# Designing a minibinder against acireductone dioxygenase

An exposed beta strand poses a mixed chemical problem: a partner has to meet its backbone hydrogen-bonding groups while fitting the greasy and charged side chains around it. This site on the Fe(2+)-requiring acireductone dioxygenase from Polyangium presented such a strand, with tryptophans set among arginines and acidic residues. The binder was an 80-residue miniprotein.

Target sequence: MSPSERVCSPDELRAEGIIAEAFDPRSMQPLVERIRAELGFTKQDEVRLSVANPRDEATIAREIDEHLHLTAEVRLFLEGEGVYDVRATDERWVRIWVGPGDALLIPEKRYHRFLPSANVLLRYLQPYAERGSLTPLYRASSEETRAG

Starting binder: MTRREAYREIGKALAELAEREGLPPFEFAAAADGILVVMFPEGVEPSEDHLSVHEIAELLVEGKLTVENLLAYIDEVFSQ

This is the structural model for those sequences.
């Protein structure tokens, strides 16, 4: 009934395969090197999107519908903010607020969406396995009742 | 106050808003170093409209927003 005041530990997120860590952008190289080594990610991009700019509308639209990737998704946020909504293994929604200095890993094949804050410039570093590995596979929500 | 303390206060305010709106209670967690995480109850989808938590936390840390005024501030932001 009343909201819980207990602070859930990072272990509860890790049990879901989700990793959320703060980092200092001025000294982020050790974290980036660790991530790439642990996941076998040999590539990275720095992504810049302007949420209010029509030029970026299609790219942002691909983020907001629930989808998964066949590899883990990792982002280290440098500018801007938003929320990730990630399905827990029992299908409950987990909302994670991300902003500058936050690193997030979403495990492979986990449904999620990213909803950037309005009117922000987003900038994040994204290590990845290879070109195309983060192609979104969108969820067909109407089909879930037939699998039961 | 610290960034972690600010996120805790924001989480309490969100829980209070949920109760006021008749929504089921939800749990929240802070990851290390102040990342706010909320787990929603079964069957509850988070709103696509969402709060700019980092900006609010900065205002609390800097003392430009008080805990006393936090709920009213969040309400005002949601009304836009």
């Amino acid at each position: 009934m009343s909201p819980s005041e207990r602070v859930c530990s990072p272990d509860e997120l890790r049990a879901e395969g989700i990793i959320a860590e703060a980092f200092d952008p001025r000294s982020m190289q050790p974290l980036v090197e660790r991530i790439r080594a642990e996941l076998g990610f040999t590539k990275q991009d720095e992504v810049r999107l302007s949420v209010a700019n029509p030029r970026d509308e299609a790219t942002i639209a691909r983020e907001i519908d629930e989808h998964l990737h066949l590899t883990a998704e990792v982002r280290l946020f440098l500018e801007g903010e938003g929320v990730y909504d990630v399905r827990a293994t029992d299908e409950r929604w987990v909302r994670i607020w991300v902003g500058p200095g936050d690193a997030l890993l979403i495990p492979e094949k986990r449904y999620h969406r990213f909803l950037p804050s309005a009117n922000v410039l987003l900038r994040y570093l994204q290590p990845y396995a290879e070109r195309g590995s983060l192609t979104p596979l969108y969820r067909a929500s109407s089909e879930e009742t037939r699998a039961g | 106050m610290t960034r972690r303390e600010a996120y805790r206060e924001i989480g309490k305010a969100l829980a209070e808003l949920a109760e006021r709106e008749g929504l089921p209670p939800f749990e929240f967690a802070a990851a290390a170093d102040g990342i706010l995480v909320v787990m929603f109850p079964e069957g509850v989808e988070p709103s696509e409209d969402h709060l700019s938590v980092h900006e609010i936390a900065e205002l609390l840390v800097e003392g430009k927003l008080t805990v006393e005024n936090l709920l009213a501030y969040i309400d005002e932001v949601f009304s836009q």

Nothing here was measured: every structure was predicted, and every effect on binding was a computed judgment of the modelled interface.

In the starting model, the binder's second strand paired with the target, the backbones of L36, V38 and F40 bonding to target W97, R95 and W93, respectively. A long binder loop then crossed target R113 and L115 and led into the second helix, near target E81. All swaps were in the binder, and each trial was compared with the current lead, the best design up to that point.

Trial 1. M39F ranked far lower than the starting design and was dropped. On the second strand, methionine had rested against target R92 and V94, but with phenylalanine the binder could not be placed reliably. A rigid ring may not have fitted where a flexible chain could bend.

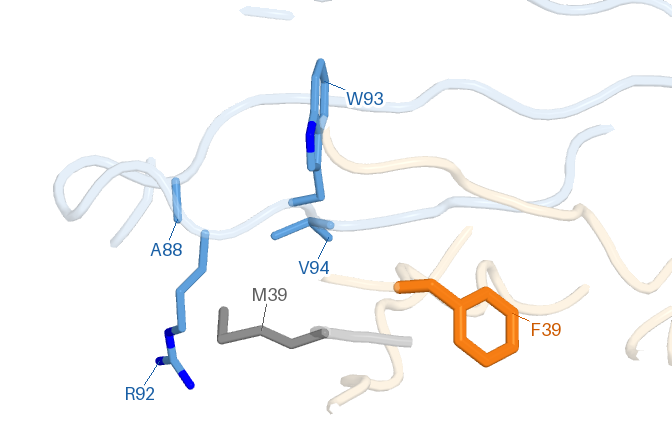
M39F overlaid on the earlier pose near target A88, R92, W93 and V94, with the old side chain gray, the new one orange and target residues blue. Only one of the repeated predictions is pictured each time, with dashes for its possible hydrogen bonds; some don't hold up in repeat predictions, and the text doesn't count them.

Trial 2. E42S left computed binding about the same and was not adopted. Serine touched target R92 from this loop position, as glutamate had. A negative charge therefore seemed unnecessary here, despite the neighboring arginine.

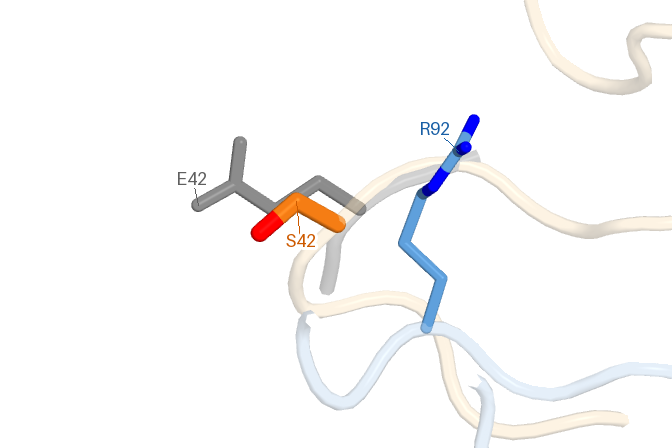
E42S beside target R92.

Trial 3. E45K was predicted to be tolerated, with no real gain, so the current lead stood. In the binder's loop, lysine kept the contact with target W93 but replaced a salt bridge to target R113 with like charges close to R113 and R146. It also touched target E144 and made backbone hydrogen bonds to target T145 and A147, which may have offset the repulsion.

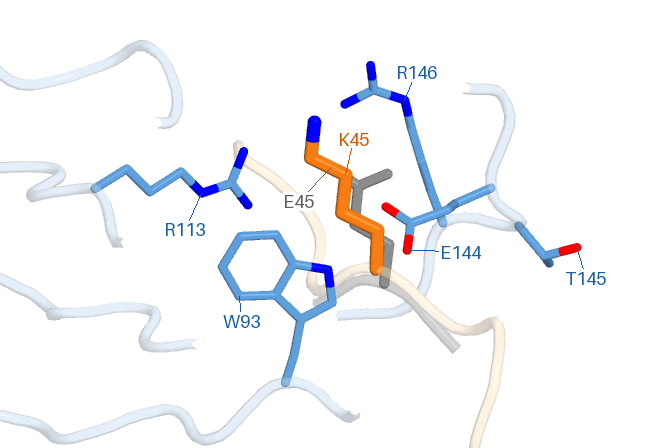
E45K with target W93, R113, E144, T145 and R146.

Trial 4. With F40Y, predicted affinity fell sharply, and phenylalanine stayed. Just past the second strand, F40 had bonded to the backbone of target W93 and lain against target R95. The variant gave no dependable complex. Tyrosine adds only a hydroxyl, so that group perhaps lacked room or a hydrogen-bonding partner.

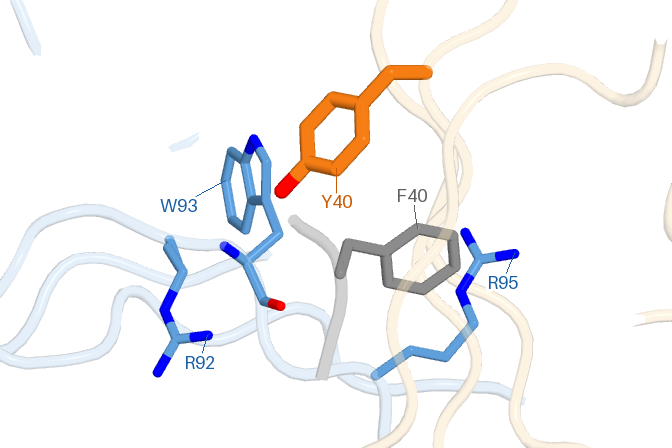
F40Y superimposed on the earlier pose, with target R92, W93 and R95.

Trial 5. E48I was predicted to be highly damaging and was discarded. The loop glutamate had formed a salt bridge with target R113 and touched target L115, whereas the variant's position was uncertain. Isoleucine cannot pair with a charge, and its branching may also have disturbed the loop.

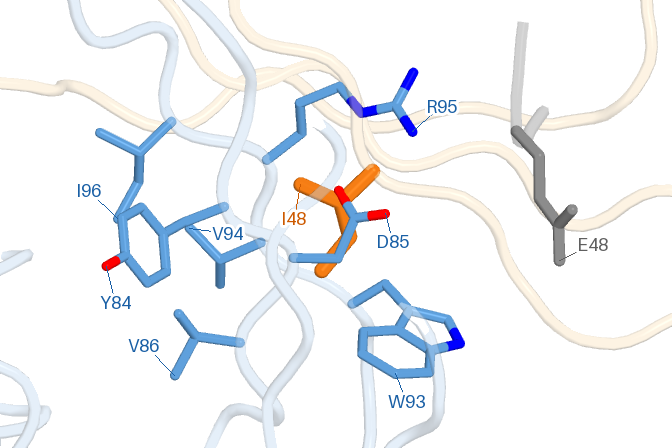
E48I placed on the earlier pose, with target Y84 to V86 and W93 to I96.

Trial 6. A29L ranked higher and became the current lead. Like alanine, leucine on the first strand touched target C8, but the binder shifted. Its H50 gained contact with target W97, and its P46 traded target D85 and R113 for R95. The larger nonpolar side chain plausibly filled space better, although the rearrangement may also have contributed.

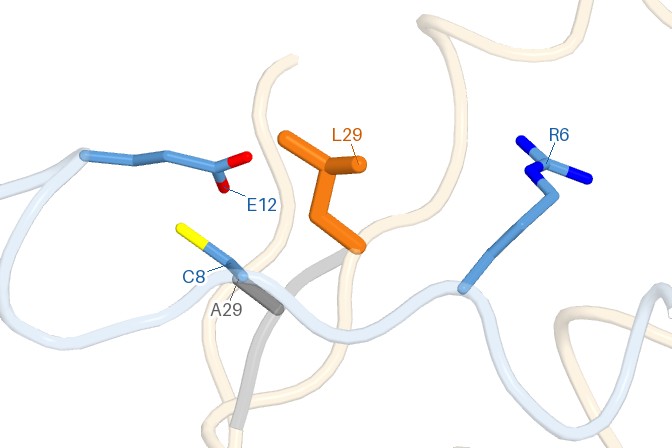
A29L near target R6, C8 and E12.

Trial 7. The predicted effect of H54F was neutral, and the swap was not kept. In the second helix, histidine had hydrogen-bonded to the backbones of target G82 and V98. Phenylalanine gave up those bonds but lay against target E81, G82, V83 and W97, suggesting that ring packing could compensate.

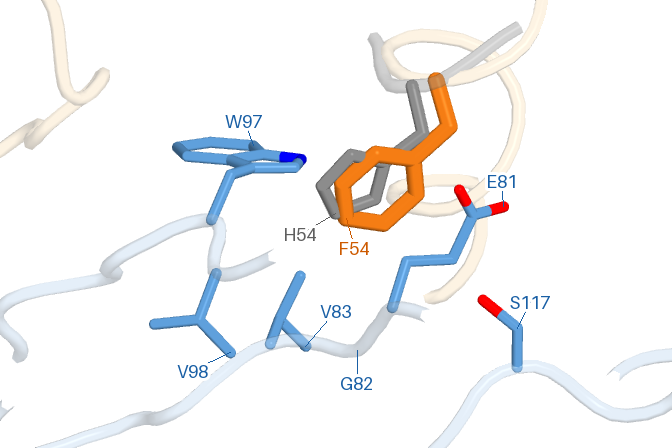
H54F among target E81, G82, V83, W97, V98 and S117.

Trial 8. L36M and H50F together sent computed binding far down, and neither was retained. Strand residue L36 and loop residue H50 had each packed against target W97 and bonded to it through their backbones. The binder moved, and neither replacement held a lasting contact. Disruption around that tryptophan was a likely cause, but either swap could have been responsible.

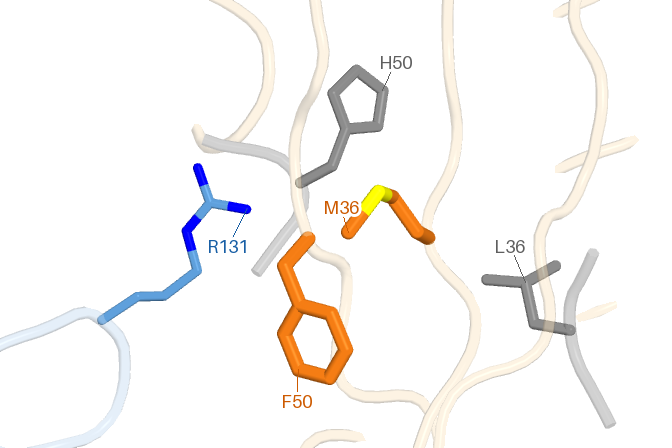
L36M and H50F, with the old binder overlaid on the new pose and target R131 drawn.

Trial 9. A30I with E58R raised predicted affinity, and both joined A29L in the current lead. On the first strand, alanine had only grazed target C8 and S9, while isoleucine settled against target V7. On the second helix, glutamate had lacked a stable partner, while arginine formed a salt bridge with target E81. Added nonpolar contact, better charge matching or both could explain the gain.

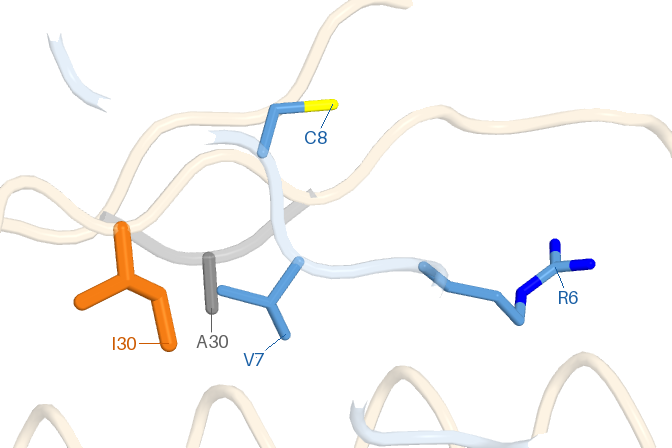
A30I alongside target R6, V7 and C8.

Trial 10. M39I plus S47R ranked far below the current lead and was set aside. M39 had contacted target R92 and V94, and the backbone of loop residue S47 had bonded to target R95. No convincing arrangement emerged for the variant. As with M39F, losing a flexible chain may have mattered, though the bulky new arginine was also a possible cause.

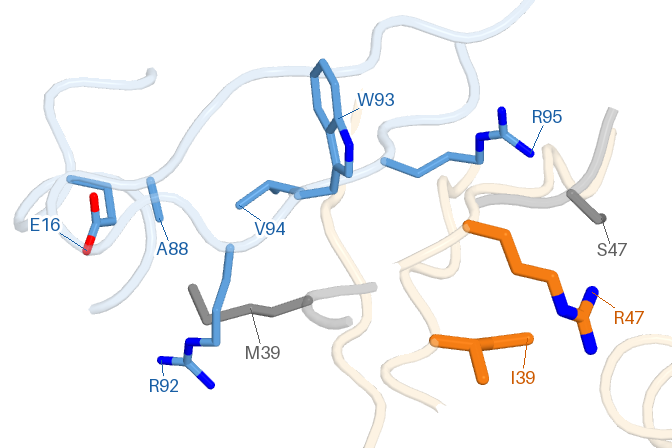
M39I and S47R mapped onto the earlier pose, near target E16, A88 and R92 to R95.

Trial 11. For E16D with E27Y, the predicted effect was negative, and the current lead was unchanged. Position 16, in the first helix, merely went from brushing target P3 to brushing S4. On the first strand, E27 had formed a salt bridge with target R92, whereas tyrosine scarcely reached target R6. The lost charge pair seemed the likelier cost, although it was not tested alone.

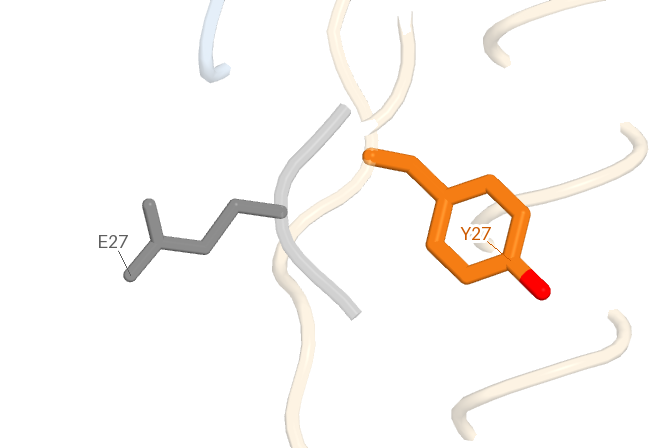
E27Y, with the old binder superimposed on the new pose and no target residue near enough to draw.

Trial 12. E42R and P46S lowered predicted affinity greatly, so both loop swaps were dropped. E42 had skimmed target R92, and arginine put a like charge beside it while forming a salt bridge with target D90. P46 had rested on target W93 and R95, and serine kept the W93 contact while hydrogen-bonding to target D85 and R113. Repulsion or the loss of proline's rigidity may have outweighed the new bonds. Binder R4 also lost its links to target G101 and D102.

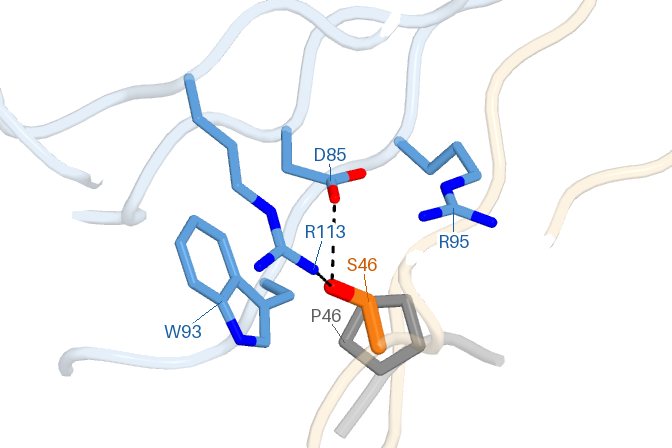
P46S with target D85, W93, R95 and R113.

Trial 13. Computed binding went down steeply with V37Q, which was not kept. Valine on the second strand had nestled against target L13 and I96, and the variant had no trustworthy placement. A longer, polar side chain probably suited this greasy patch poorly, since burying an amide without partners is costly.

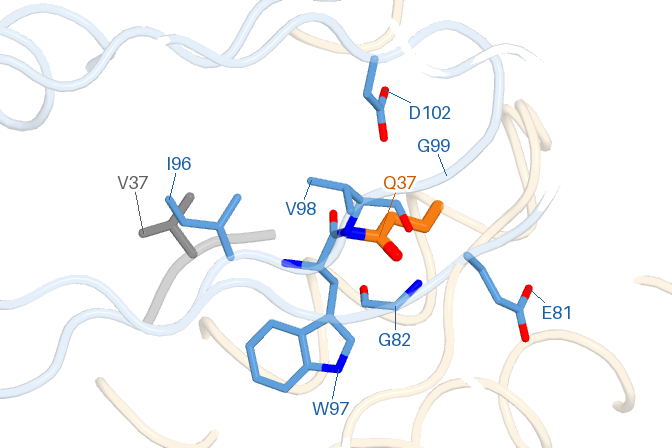
V37Q overlaid on the earlier pose, with target E81, G82, I96 to G99 and D102.

Trial 14. I30V combined with I35N ranked lower, and both isoleucines stayed. The shorter valine lost touch with target V7. On the second strand, I35 had covered target A20, E21 and D102, while asparagine instead hydrogen-bonded to target D102 and the W97 backbone. Both swaps removed nonpolar contact, which the polar bonds apparently did not repay.

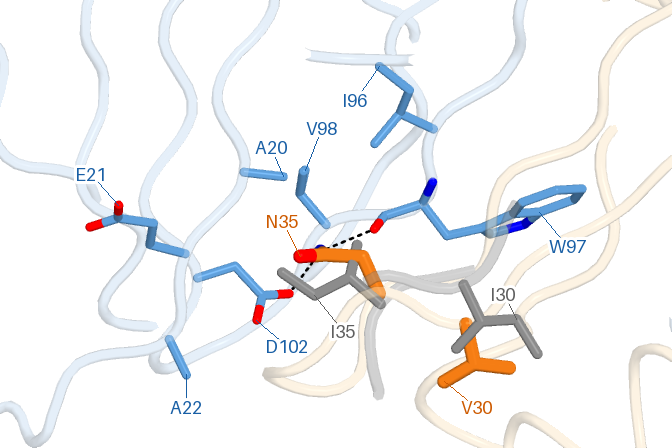
I35N and I30V, with target A20 to A22, I96 to V98 and D102.

Trial 15. E27I with E42R was predicted to be severely damaging and went no further. E27 had paired with target R92, and E42 had lightly touched it, but the variant could not be positioned with confidence. Removing two acids and adding a positive charge near that arginine may have been unfavorable. E42R had now appeared in two large losses, though never alone.

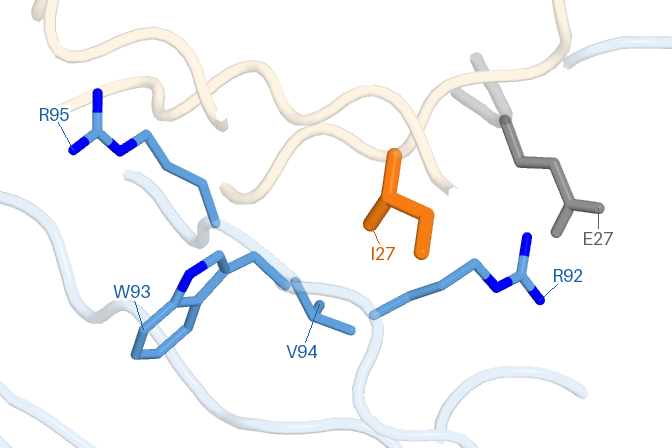
E27I set onto the earlier pose beside target R92 to R95.

Trial 16. Predicted affinity fell with V38Q, and valine was retained. Glutamine preserved the strand's backbone bond to target R95, but its side chain lay against that arginine instead of target W97. This suggested that nonpolar cover on the tryptophan mattered in addition to strand pairing.

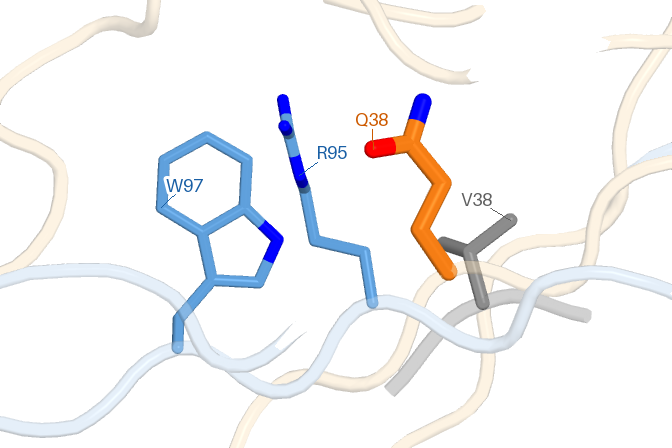
V38Q next to target R95 and W97.

Trial 17. R4Q and H50D had a strongly negative predicted effect and were discarded. In the first helix, R4 had contacted target A22, G101 and D102, none of which glutamine held. H50 had packed against target V83 and L115 and bonded through its backbone to target W97, while aspartate turned to a salt bridge with target R95. That new pair seemingly could not replace what the two swaps removed.

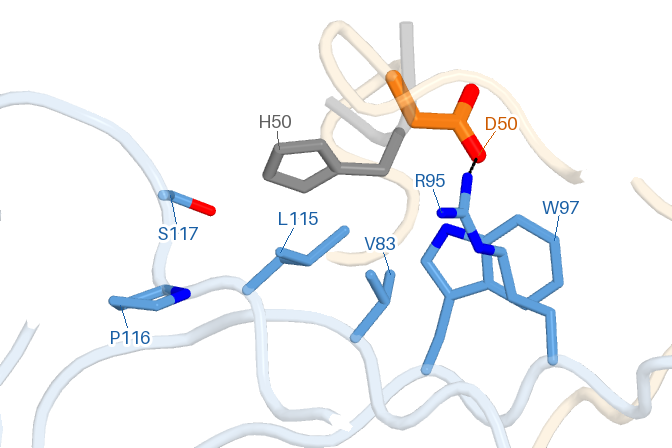
H50D among target V83, R95, W97 and L115 to S117.

Trial 18. Y7F was predicted to be advantageous and entered the current lead. Neither ring, on the first helix, made a persistent target contact, so direct contacts did not explain the gain. Removing the hydroxyl may have adjusted the binder's own packing, since its L14, F28 and A32 newly met target W97, E5 and E21, respectively. Binder R4 lost its bonds to target G101 and D102, which cautions against blaming earlier declines on that loss alone.

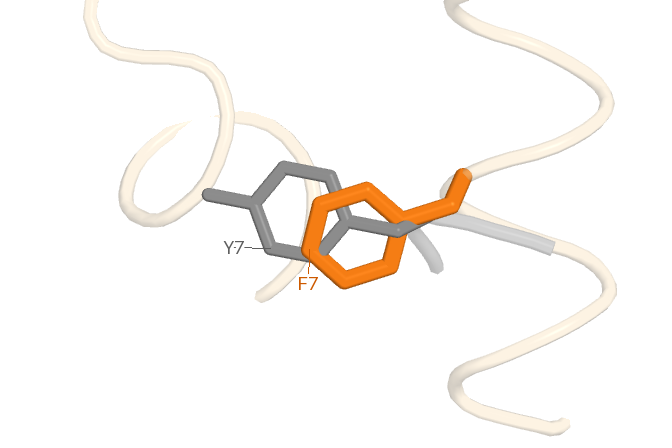
Y7F, with no target residue close enough to be shown.

The best design overall carried Y7F, A29L, A30I and E58R. It ranked far higher than the start, and its interface was predicted with confidence.

Final binder: MTRREAFREIGKALAELAEREGLPPFEFLIAADGILVVMFPEGVEPSEDHLSVHEIARLLVEGKLTVENLLAYIDEVFSQ

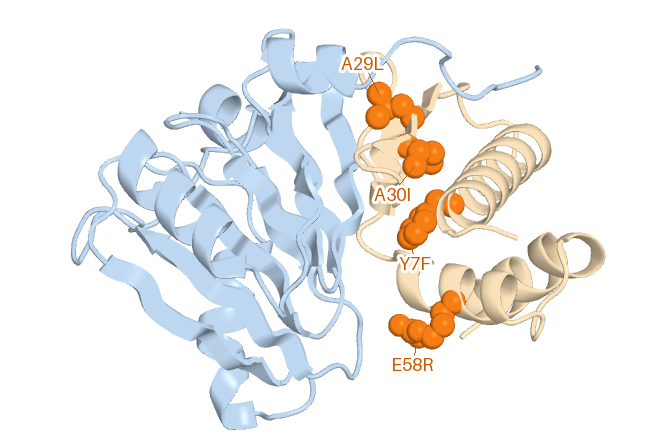
The whole final complex, with the target pale blue, the binder pale orange and side chains that differ from the start as orange spheres.

The predictions favored a binder whose residues 36 to 40 paired with the backbone of target W93, R95 and W97, supported by closely fitting nonpolar side chains. Single swaps gave the clearest evidence: valine at 37 against target L13 and I96, valine at 38 against target W97, flexible methionine at 39 and phenylalanine at 40. In the loop they favored glutamate at 48, near target R113. Paired swaps gave weaker support for keeping binder E27, I35, L36, P46 and H50, while positions 42, 45 and 54 tolerated serine, lysine and phenylalanine, respectively.

Around that core, the predictions preferred phenylalanine at binder position 7, leucine at 29, and isoleucine at 30 together with arginine at 58. None of these held a steady target contact in the final model, so their benefit may have been partly indirect. The changes to avoid for predicted binding were polar groups at the pairing strand's nonpolar positions, a rigid ring at 39 and, less certainly, added positive charge near target R92. New hydrogen bonds or salt bridges were no assurance of a higher rank when existing packing was given up for them.